# Shaping a nanobody against thymidine kinase

The target was a bacterial thymidine kinase.

Target sequence: MKKGRLDVISGPMFSGKSAELIRRLTIQNIAQKKIVVFKHGIDTRFGRPEDISSRNGHYLSAIPVKQVSDIYEHLDSSQGGPGFENLDLVGIDEIQFFDKDELIELCKKLVDEKGISVIACGLDSDYLRVPFETTAHLMALADSVYKSNAVCMKCRDTDAVYTHRLSGGDDRFEVGSDNYEPRCRKCRVSGE

Starting nanobody: EVQLLESGGGLVQPGGSLRLSCAASGFINLSDLMSWVRQAPGKGPEWVSGIYGFGGTTYYADSVQGRFTISRDNSKNTLYLQMNSLRAEDTAVYYCARHGVVISPNSGSPYVILSRGQGTLVTVSS

Here is the predicted structure of the unmutated complex.
Amino acid sequence: MKKGRLDVISGPMFSGKSAELIRRLTIQNIAQKKIVVFKHGIDTRFGRPEDISSRNGHYLSAIPVKQVSDIYEHLDSSQGGPGFENLDLVGIDEIQFFDKDELIELCKKLVDEKGISVIACGLDSDYLRVPFETTAHLMALADSVYKSNAVCMKCRDTDAVYTHRLSGGDDRFEVGSDNYEPRCRKCRVSGE
Amino acid sequence: EVQLLESGGGLVQPGGSLRLSCAASGFINLSDLMSWVRQAPGKGPEWVSGIYGFGGTTYYADSVQGRFTISRDNSKNTLYLQMNSLRAEDTAVYYCARHGVVISPNSGSPYVILSRGQGTLVTVSS
């Protein structure tokens, strides 16, 4: 029986964690492994699609899901999914948005019970530097953890670890990346 | 590198049927939404139907629901679109595409066409 692994990629916004996730998954695609990738998000497939043809870089598609039960439905062979016997690797992006206990249980099932590897990717902490519980717990359970940094947008050093909010609101996070920038420890307290 | 080649387009009368095929070469990621996208003259692209690379659940735009059926044959790496009860407004170039929400090094994860073929023309006219 093949053994699975749990690997976690984390860091602030704009830290290159998506690039690292893409890099790892691309290597496995080249090896012709059976990979399914999920991300937290709204299904917009009925919207007007855009071509990506002029952009350089690596992109991988992901299945947008709102909750962990949607992941089970997509994987379930009785619902038309690949089933667990036909998978080598599951990627999960934006893990901070999923329910902690449900995502942990899914990861344990995939890795320990089914021998399917998981690469989980997401934000480590919110703009107040409070850890996202889901990410923190998965990091503790992981076989390996990769923490990435970003470029501080105030001083341009390469050690940004904070997702800084540019404009106010009470929500833990705001829709859209325009309201956030990465900052280092020195620059995070600008006005604090 | 995934290459996609459409065939089966042509001229058909309203109420008629056509079956489009898309031969794929290369490895299809299981999370790709394999899609038919159409573009009528002077209009932007319109997503028509999709099925994930692993198969399973099919998805349709409201404008074609009940008239079109998407399917795939994994042994031949081929995607199909059965089009029934065709109407004049179905006239378009039909593209086979890898389509979906993407993980991107940039902020956000846009819903995009990742690759597509050259297209096959479907004309519905009396």

All structures and binding outcomes described here were computed, and none was measured.

## Contacts across the three CDR loops

The binder was altered by L to Y at position 30, Y to W at position 111 and I to G at position 113. Its predicted grip was thereby greatly loosened, and no reliable pose emerged. Binder L30 had rested against target K34, I35 and V36, while binder I113 had paired its backbone with target E50 and I52. A flexible glycine may have unsettled that stretch of CDR3.

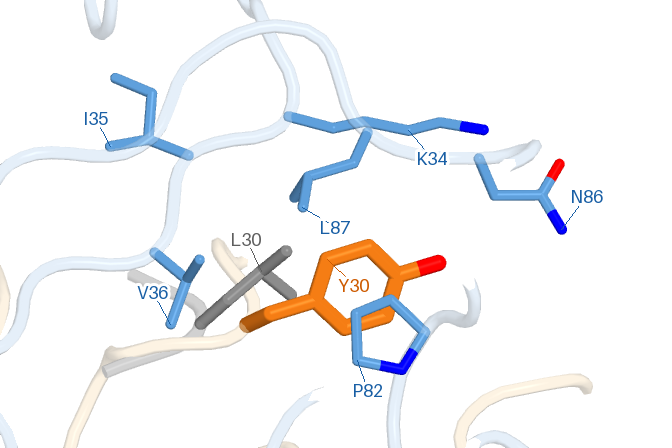
L to Y at position 30, with the old side chain gray, the new one orange and target residues, including K34, I35 and V36, blue. Throughout, dashed lines are the polar contacts of just the one model drawn; the text goes by what most predictions agree on, which may be fewer bonds.

The mutant bearing D to Y at position 32, Y to W at position 59 and V to F at position 112 was predicted to engage the target far less tightly than the current lead, still the starting design. It could not be placed with confidence. Binder D32 had hydrogen-bonded to target S61, and binder V112 had touched target I52. All three side chains grew, so crowding was plausible.

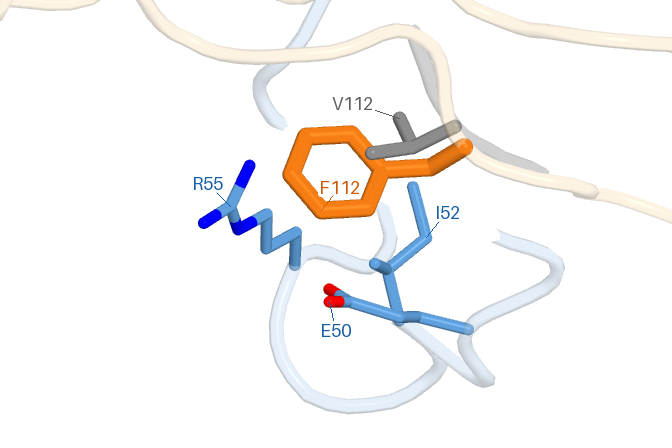
V to F at position 112, with target E50, I52 and R55.

Substituting S to T at position 31 and D to Y at position 32 yielded a much looser binder in the model, with no dependable pose. The original CDR1 pair had hydrogen-bonded to the target's V37 backbone and S61, respectively. Such bonds need precise geometry, which an added methyl group or a bulky ring could have spoiled.

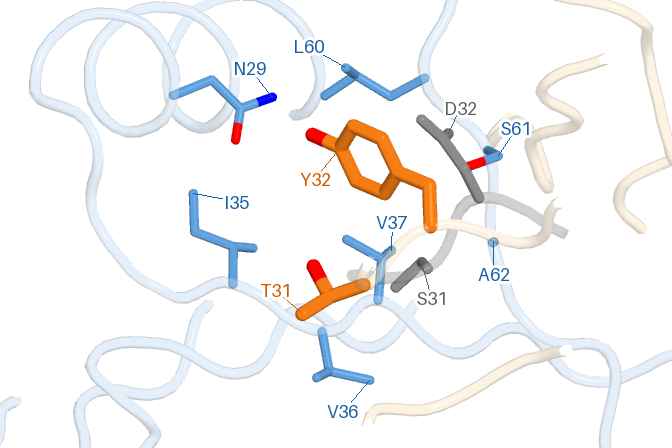
S to T at position 31 and D to Y at position 32, laid onto the earlier pose beside target V37 and S61.

With Y to L at position 52, I to S at position 103 and Y to E at position 111, the target was expected to be held more weakly. The pose was uncertain. Binder Y52 had lain against target I63 and H74, and binder I103 against target I22 and A62, so shrinking both probably gave up useful nonpolar surface.

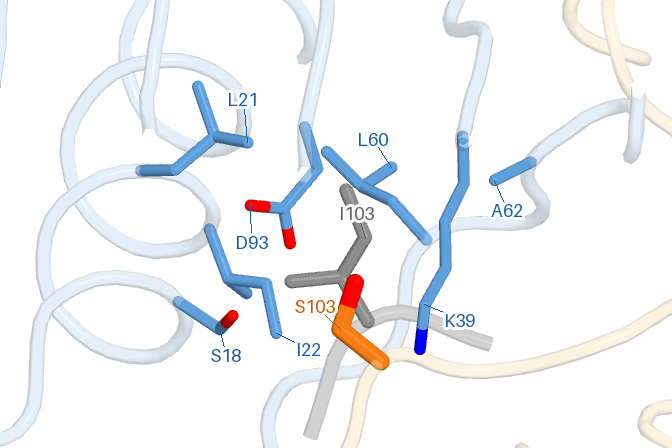
I to S at position 103, with target I22, L60 and A62.

The binder was next given N to W at position 29 and Y to D at position 59, and its modelled grip loosened. The tryptophan found no lasting partner. The aspartate only grazed target R45 and F46, whereas the tyrosine had packed against R45. An opposite charge near that arginine apparently did not make up for the ring.

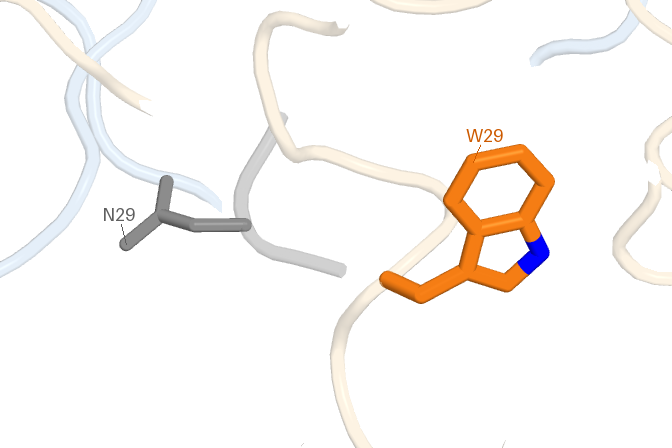
N to W at position 29, with the old binder laid onto the new pose and no target residue near enough to draw.

The mutant carrying G to E at position 55 and Y to W at position 59 was predicted to engage far more loosely than the current lead, and lacked a trustworthy pose. Binder G55 had only skimmed target G80, so lost contact there explained little. Glutamate may not have fitted, or tryptophan may have disturbed the packing on target R45.

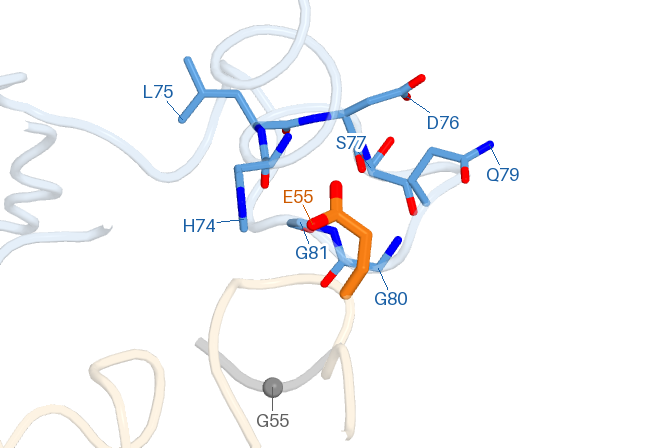
G to E at position 55, laid onto the earlier pose near target H74, Q79 and G80.

## CDR3 and the target's K39 and I52 surfaces

Applying V to Y at position 101 and P to E at position 105 yielded a tighter predicted binder, which became the current lead. Binder Y101 kept the backbone bond to target A62 and the contact with P64, and also reached K39, whose long side chain offers a ring a good packing surface. Binder E105 settled against target A19, which proline had only brushed. Either substitution could have supplied the gain.

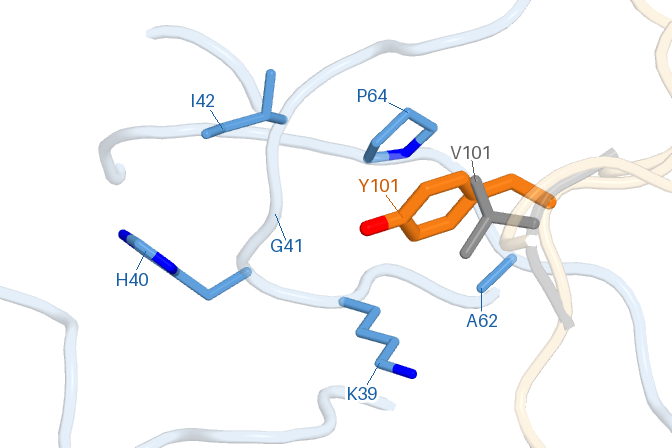
V to Y at position 101, with target K39, A62 and P64.

With V to W at position 102, G to Q at position 108 and I to K at position 113, the computed hold on the target was far weaker. No convincing pose remained. Binder V102 had contacted target Y59 and L60, and binder I113 had run along target P49 to I52. Bulk at one site or charge at the other may have dislodged CDR3.

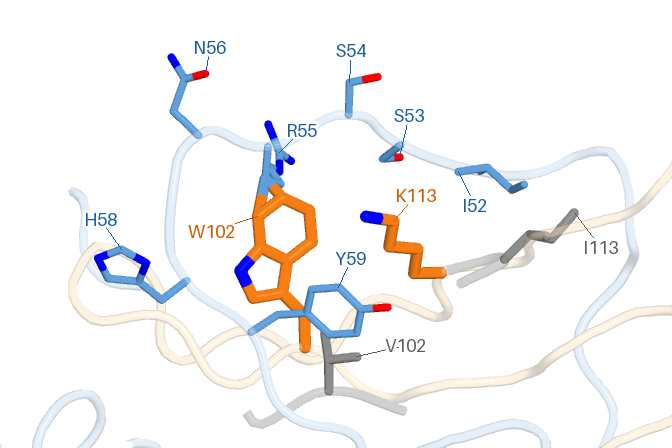
V to W at position 102 and I to K at position 113, with target I52, R55 and Y59.

The binder was changed by Y to R at position 59 and V to Y at position 112, and its predicted grip slackened sharply. Binder Y112 gained a hydrogen bond to target R55, but binder R59 placed a positive charge beside target R45. Repulsion may have outweighed the new bond, a reminder that added contacts need not improve a design.

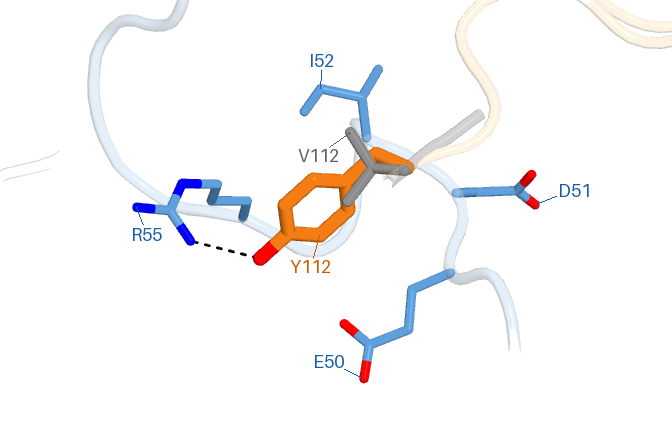
V to Y at position 112, with target E50, I52 and R55.

The mutant bearing N to D at position 29, T to V at position 57 and E to D at position 105 engaged less tightly in the model than the current lead. Binder V57 picked up target H74, but binder D105 lost target A19, perhaps because aspartate is one carbon shorter than glutamate. CDR1 also lost contacts with target N29 and K34.

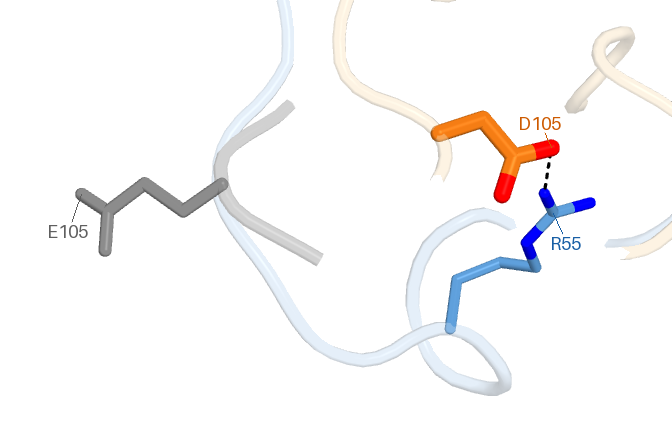
E to D at position 105, with target R55 and the old binder laid onto the new pose.

## The target's H74 helix and the neighboring CDR3 contacts

Substituting G to S at position 55, T to I at position 57 and Y to W at position 111 yielded a tighter binder in the model, and all three were carried forward. Binder S55 hydrogen-bonded to target H74, binder I57 covered target E73 and H74, and the binder's unchanged F54 gained the hydrophobic target residues V36, L75 and L87. Binder W111 exchanged target T44 and R45 for F46, a natural aromatic partner. That tryptophan had also appeared in the first mutant, suggesting that its companions caused the loss there.

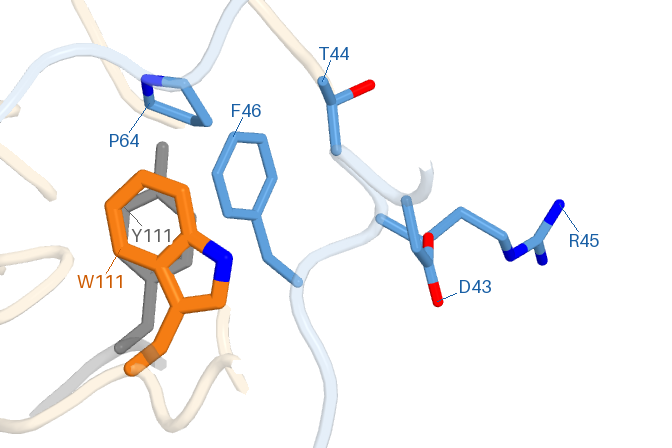
Y to W at position 111, with target R45, F46 and P64.

With Y to M at position 59, Y to E at position 101, I to R at position 103 and P to E at position 110, the target was expected to be held much more weakly. Binder E101, R103 and E110 formed salt bridges with target K39, E94 and R55, respectively. However, the backbone bonds to target A62 and L60 disappeared, and the new arginine sat near the like charge of target K39. The bridges probably could not repay those losses and the cost of stripping water from charged groups.

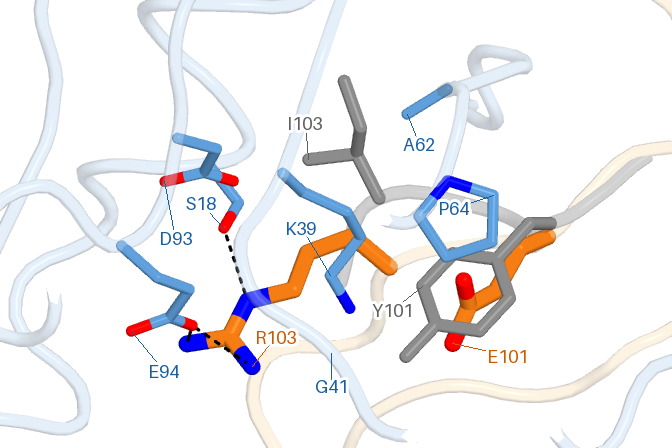
I to R at position 103 and Y to E at position 101, with target S18, K39 and E94.

The binder was altered by Y to D at position 52, V to I at position 102, P to R at position 110 and I to E at position 113. Its computed grip weakened greatly, leaving the pose unresolved. Aspartate removed the ring lying on target I63 and H74, and glutamate may have been repelled by target E50 and D51, which the isoleucine had touched.

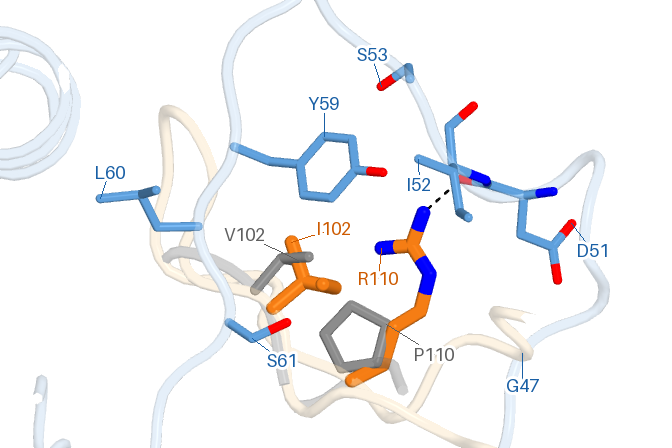
V to I at position 102 and P to R at position 110, with target D51, I52 and Y59.

The mutant with L to I at position 33, Y to H at position 52 and S to T at position 55 was predicted to engage far less tightly than the current lead. Its placement was unreliable. Binder L33 had made no persistent contact, so suspicion fell on the two CDR2 substitutions beside target H74, though a change in loop shape from position 33 remained possible.

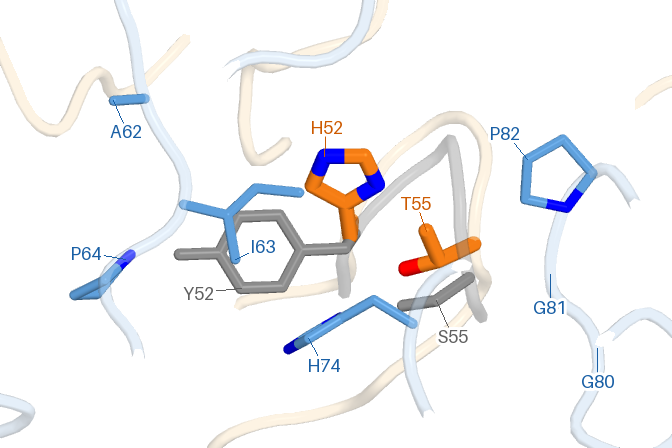
S to T at position 55 and Y to H at position 52, with target I63 and H74.

Applying S to V at position 31, G to H at position 100 and Y to V at position 101 yielded a far looser predicted binder without a credible pose. Binder V31 lacked the hydroxyl that had bonded to target V37, and the reversion at position 101 removed the ring from target K39. Histidine may also have crowded target S61.

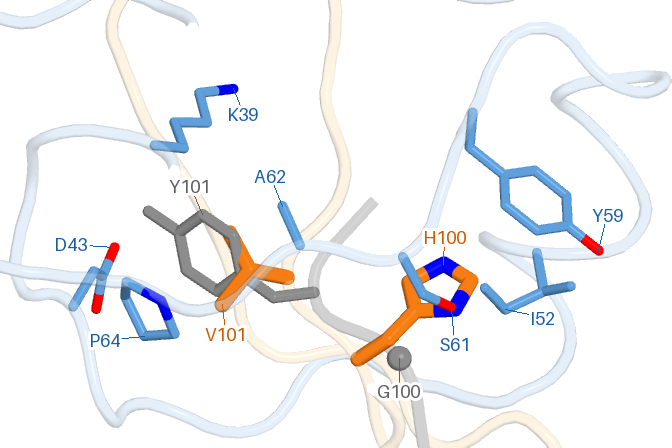
Y to V at position 101 and G to H at position 100, with target K39, S61 and P64.

## The CDR2 turn and the tip of CDR3

With G to T at position 56, S to T at position 107, P to Q at position 110 and I to V at position 113, the target was expected to be held about equally tightly, and the current lead stayed. Binder T56 and T107 hydrogen-bonded to the target backbone at S77 and G176, respectively, while binder V113 lost the backbone pairing with target E50 and I52. Gains and losses may have cancelled.

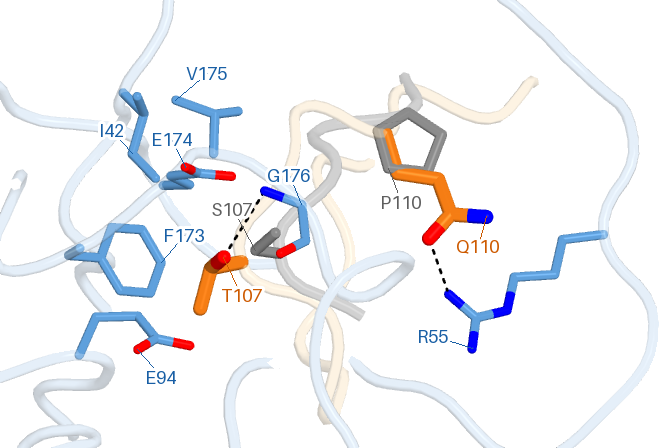
S to T at position 107 and P to Q at position 110, with target R55, E94, F173 and G176.

The binder received Y to W at position 52, F to E at position 54 and I to L at position 103, and its modelled grip loosened. Binder W52 and L103 both broadened their contacts, but E54 gave up the phenylalanine's packing against target V36, H74, L75 and L87. Vacating that largely hydrophobic patch was the likeliest cost.

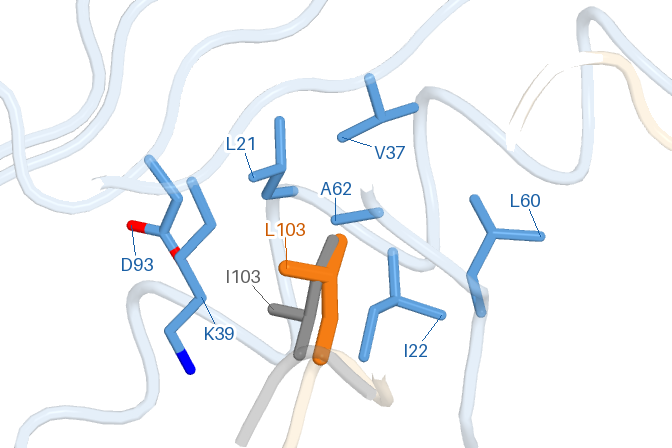
I to L at position 103, with target L21, I22, V37 and L60.

The mutant bearing Y to W at position 52, G to S at position 56, S to Y at position 104 and I to L at position 113 was predicted to engage more tightly than the current lead, and replaced it. Binder W52 added target P64 to its partners, and binder S56 hydrogen-bonded to the backbone of target S77. Binder Y104 spread along target R55 to Y59 and bonded to the N56 backbone, in place of serine's backbone bond to target S18. Binder L113 preserved the pairing with target E50 and I52. The larger rings plausibly buried more surface, although no substitution was tested alone.

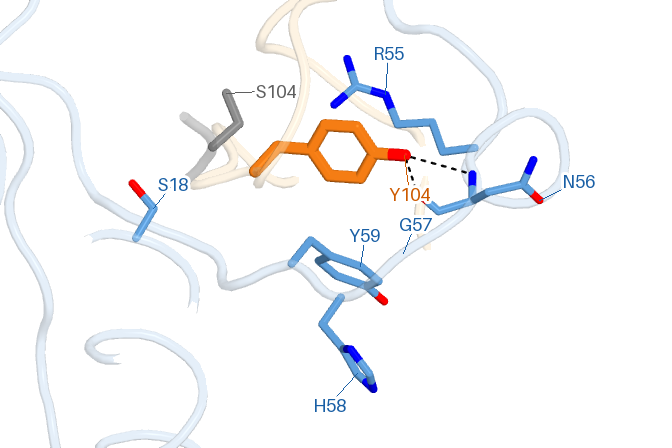
S to Y at position 104, with target R55, N56, G57, H58 and Y59.

## What the target wants from a binder

That mutant was the best design overall, with predicted binding far better than that of the starting nanobody.

Final sequence: EVQLLESGGGLVQPGGSLRLSCAASGFINLSDLMSWVRQAPGKGPEWVSGIWGFSSITYYADSVQGRFTISRDNSKNTLYLQMNSLRAEDTAVYYCARHGYVIYENSGSPWVLLSRGQGTLVTVSS

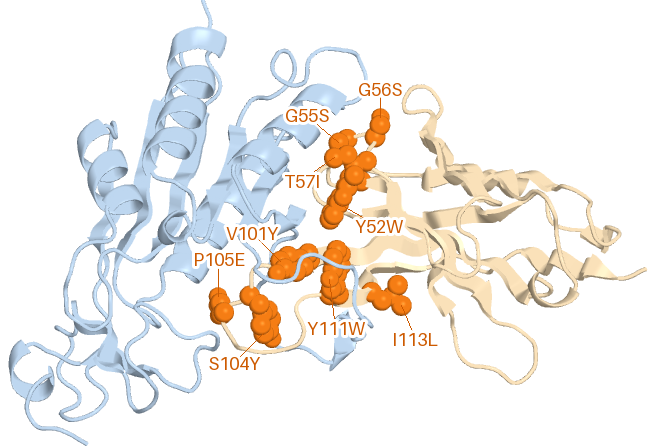
The whole final complex, with the target pale blue, the binder pale orange and side chains that differ from the start as orange spheres.

The predictions favored a CDR3 whose backbone paired with the target's, joining binder positions 101 and 103 to target A62 and L60, and position 113 to target E50 and I52. They favored isoleucine at binder position 103, isoleucine or leucine at 113, valines at 102 and 112, glutamate at 105, and aromatic rings at 101, 104 and 111.

Around the target's H74 helix, they favored aromatics at binder positions 52 and 54, small hydrogen-bonding serines at 55 and 56, and isoleucine at 57. In CDR1, the binder's short, polar S31 and D32 were best left in place.

The predictions disfavored mutants with charge at binder positions 52, 54, 103 or 113, extra bulk at 31, 32, 102 or 112, or any tested replacement of the binder's Y59. Because substitutions always came in groups, each preference remained an inference. Overall, the models favored aromatic packing and hydrogen bonds added around intact backbone pairing over salt bridges gained at its expense.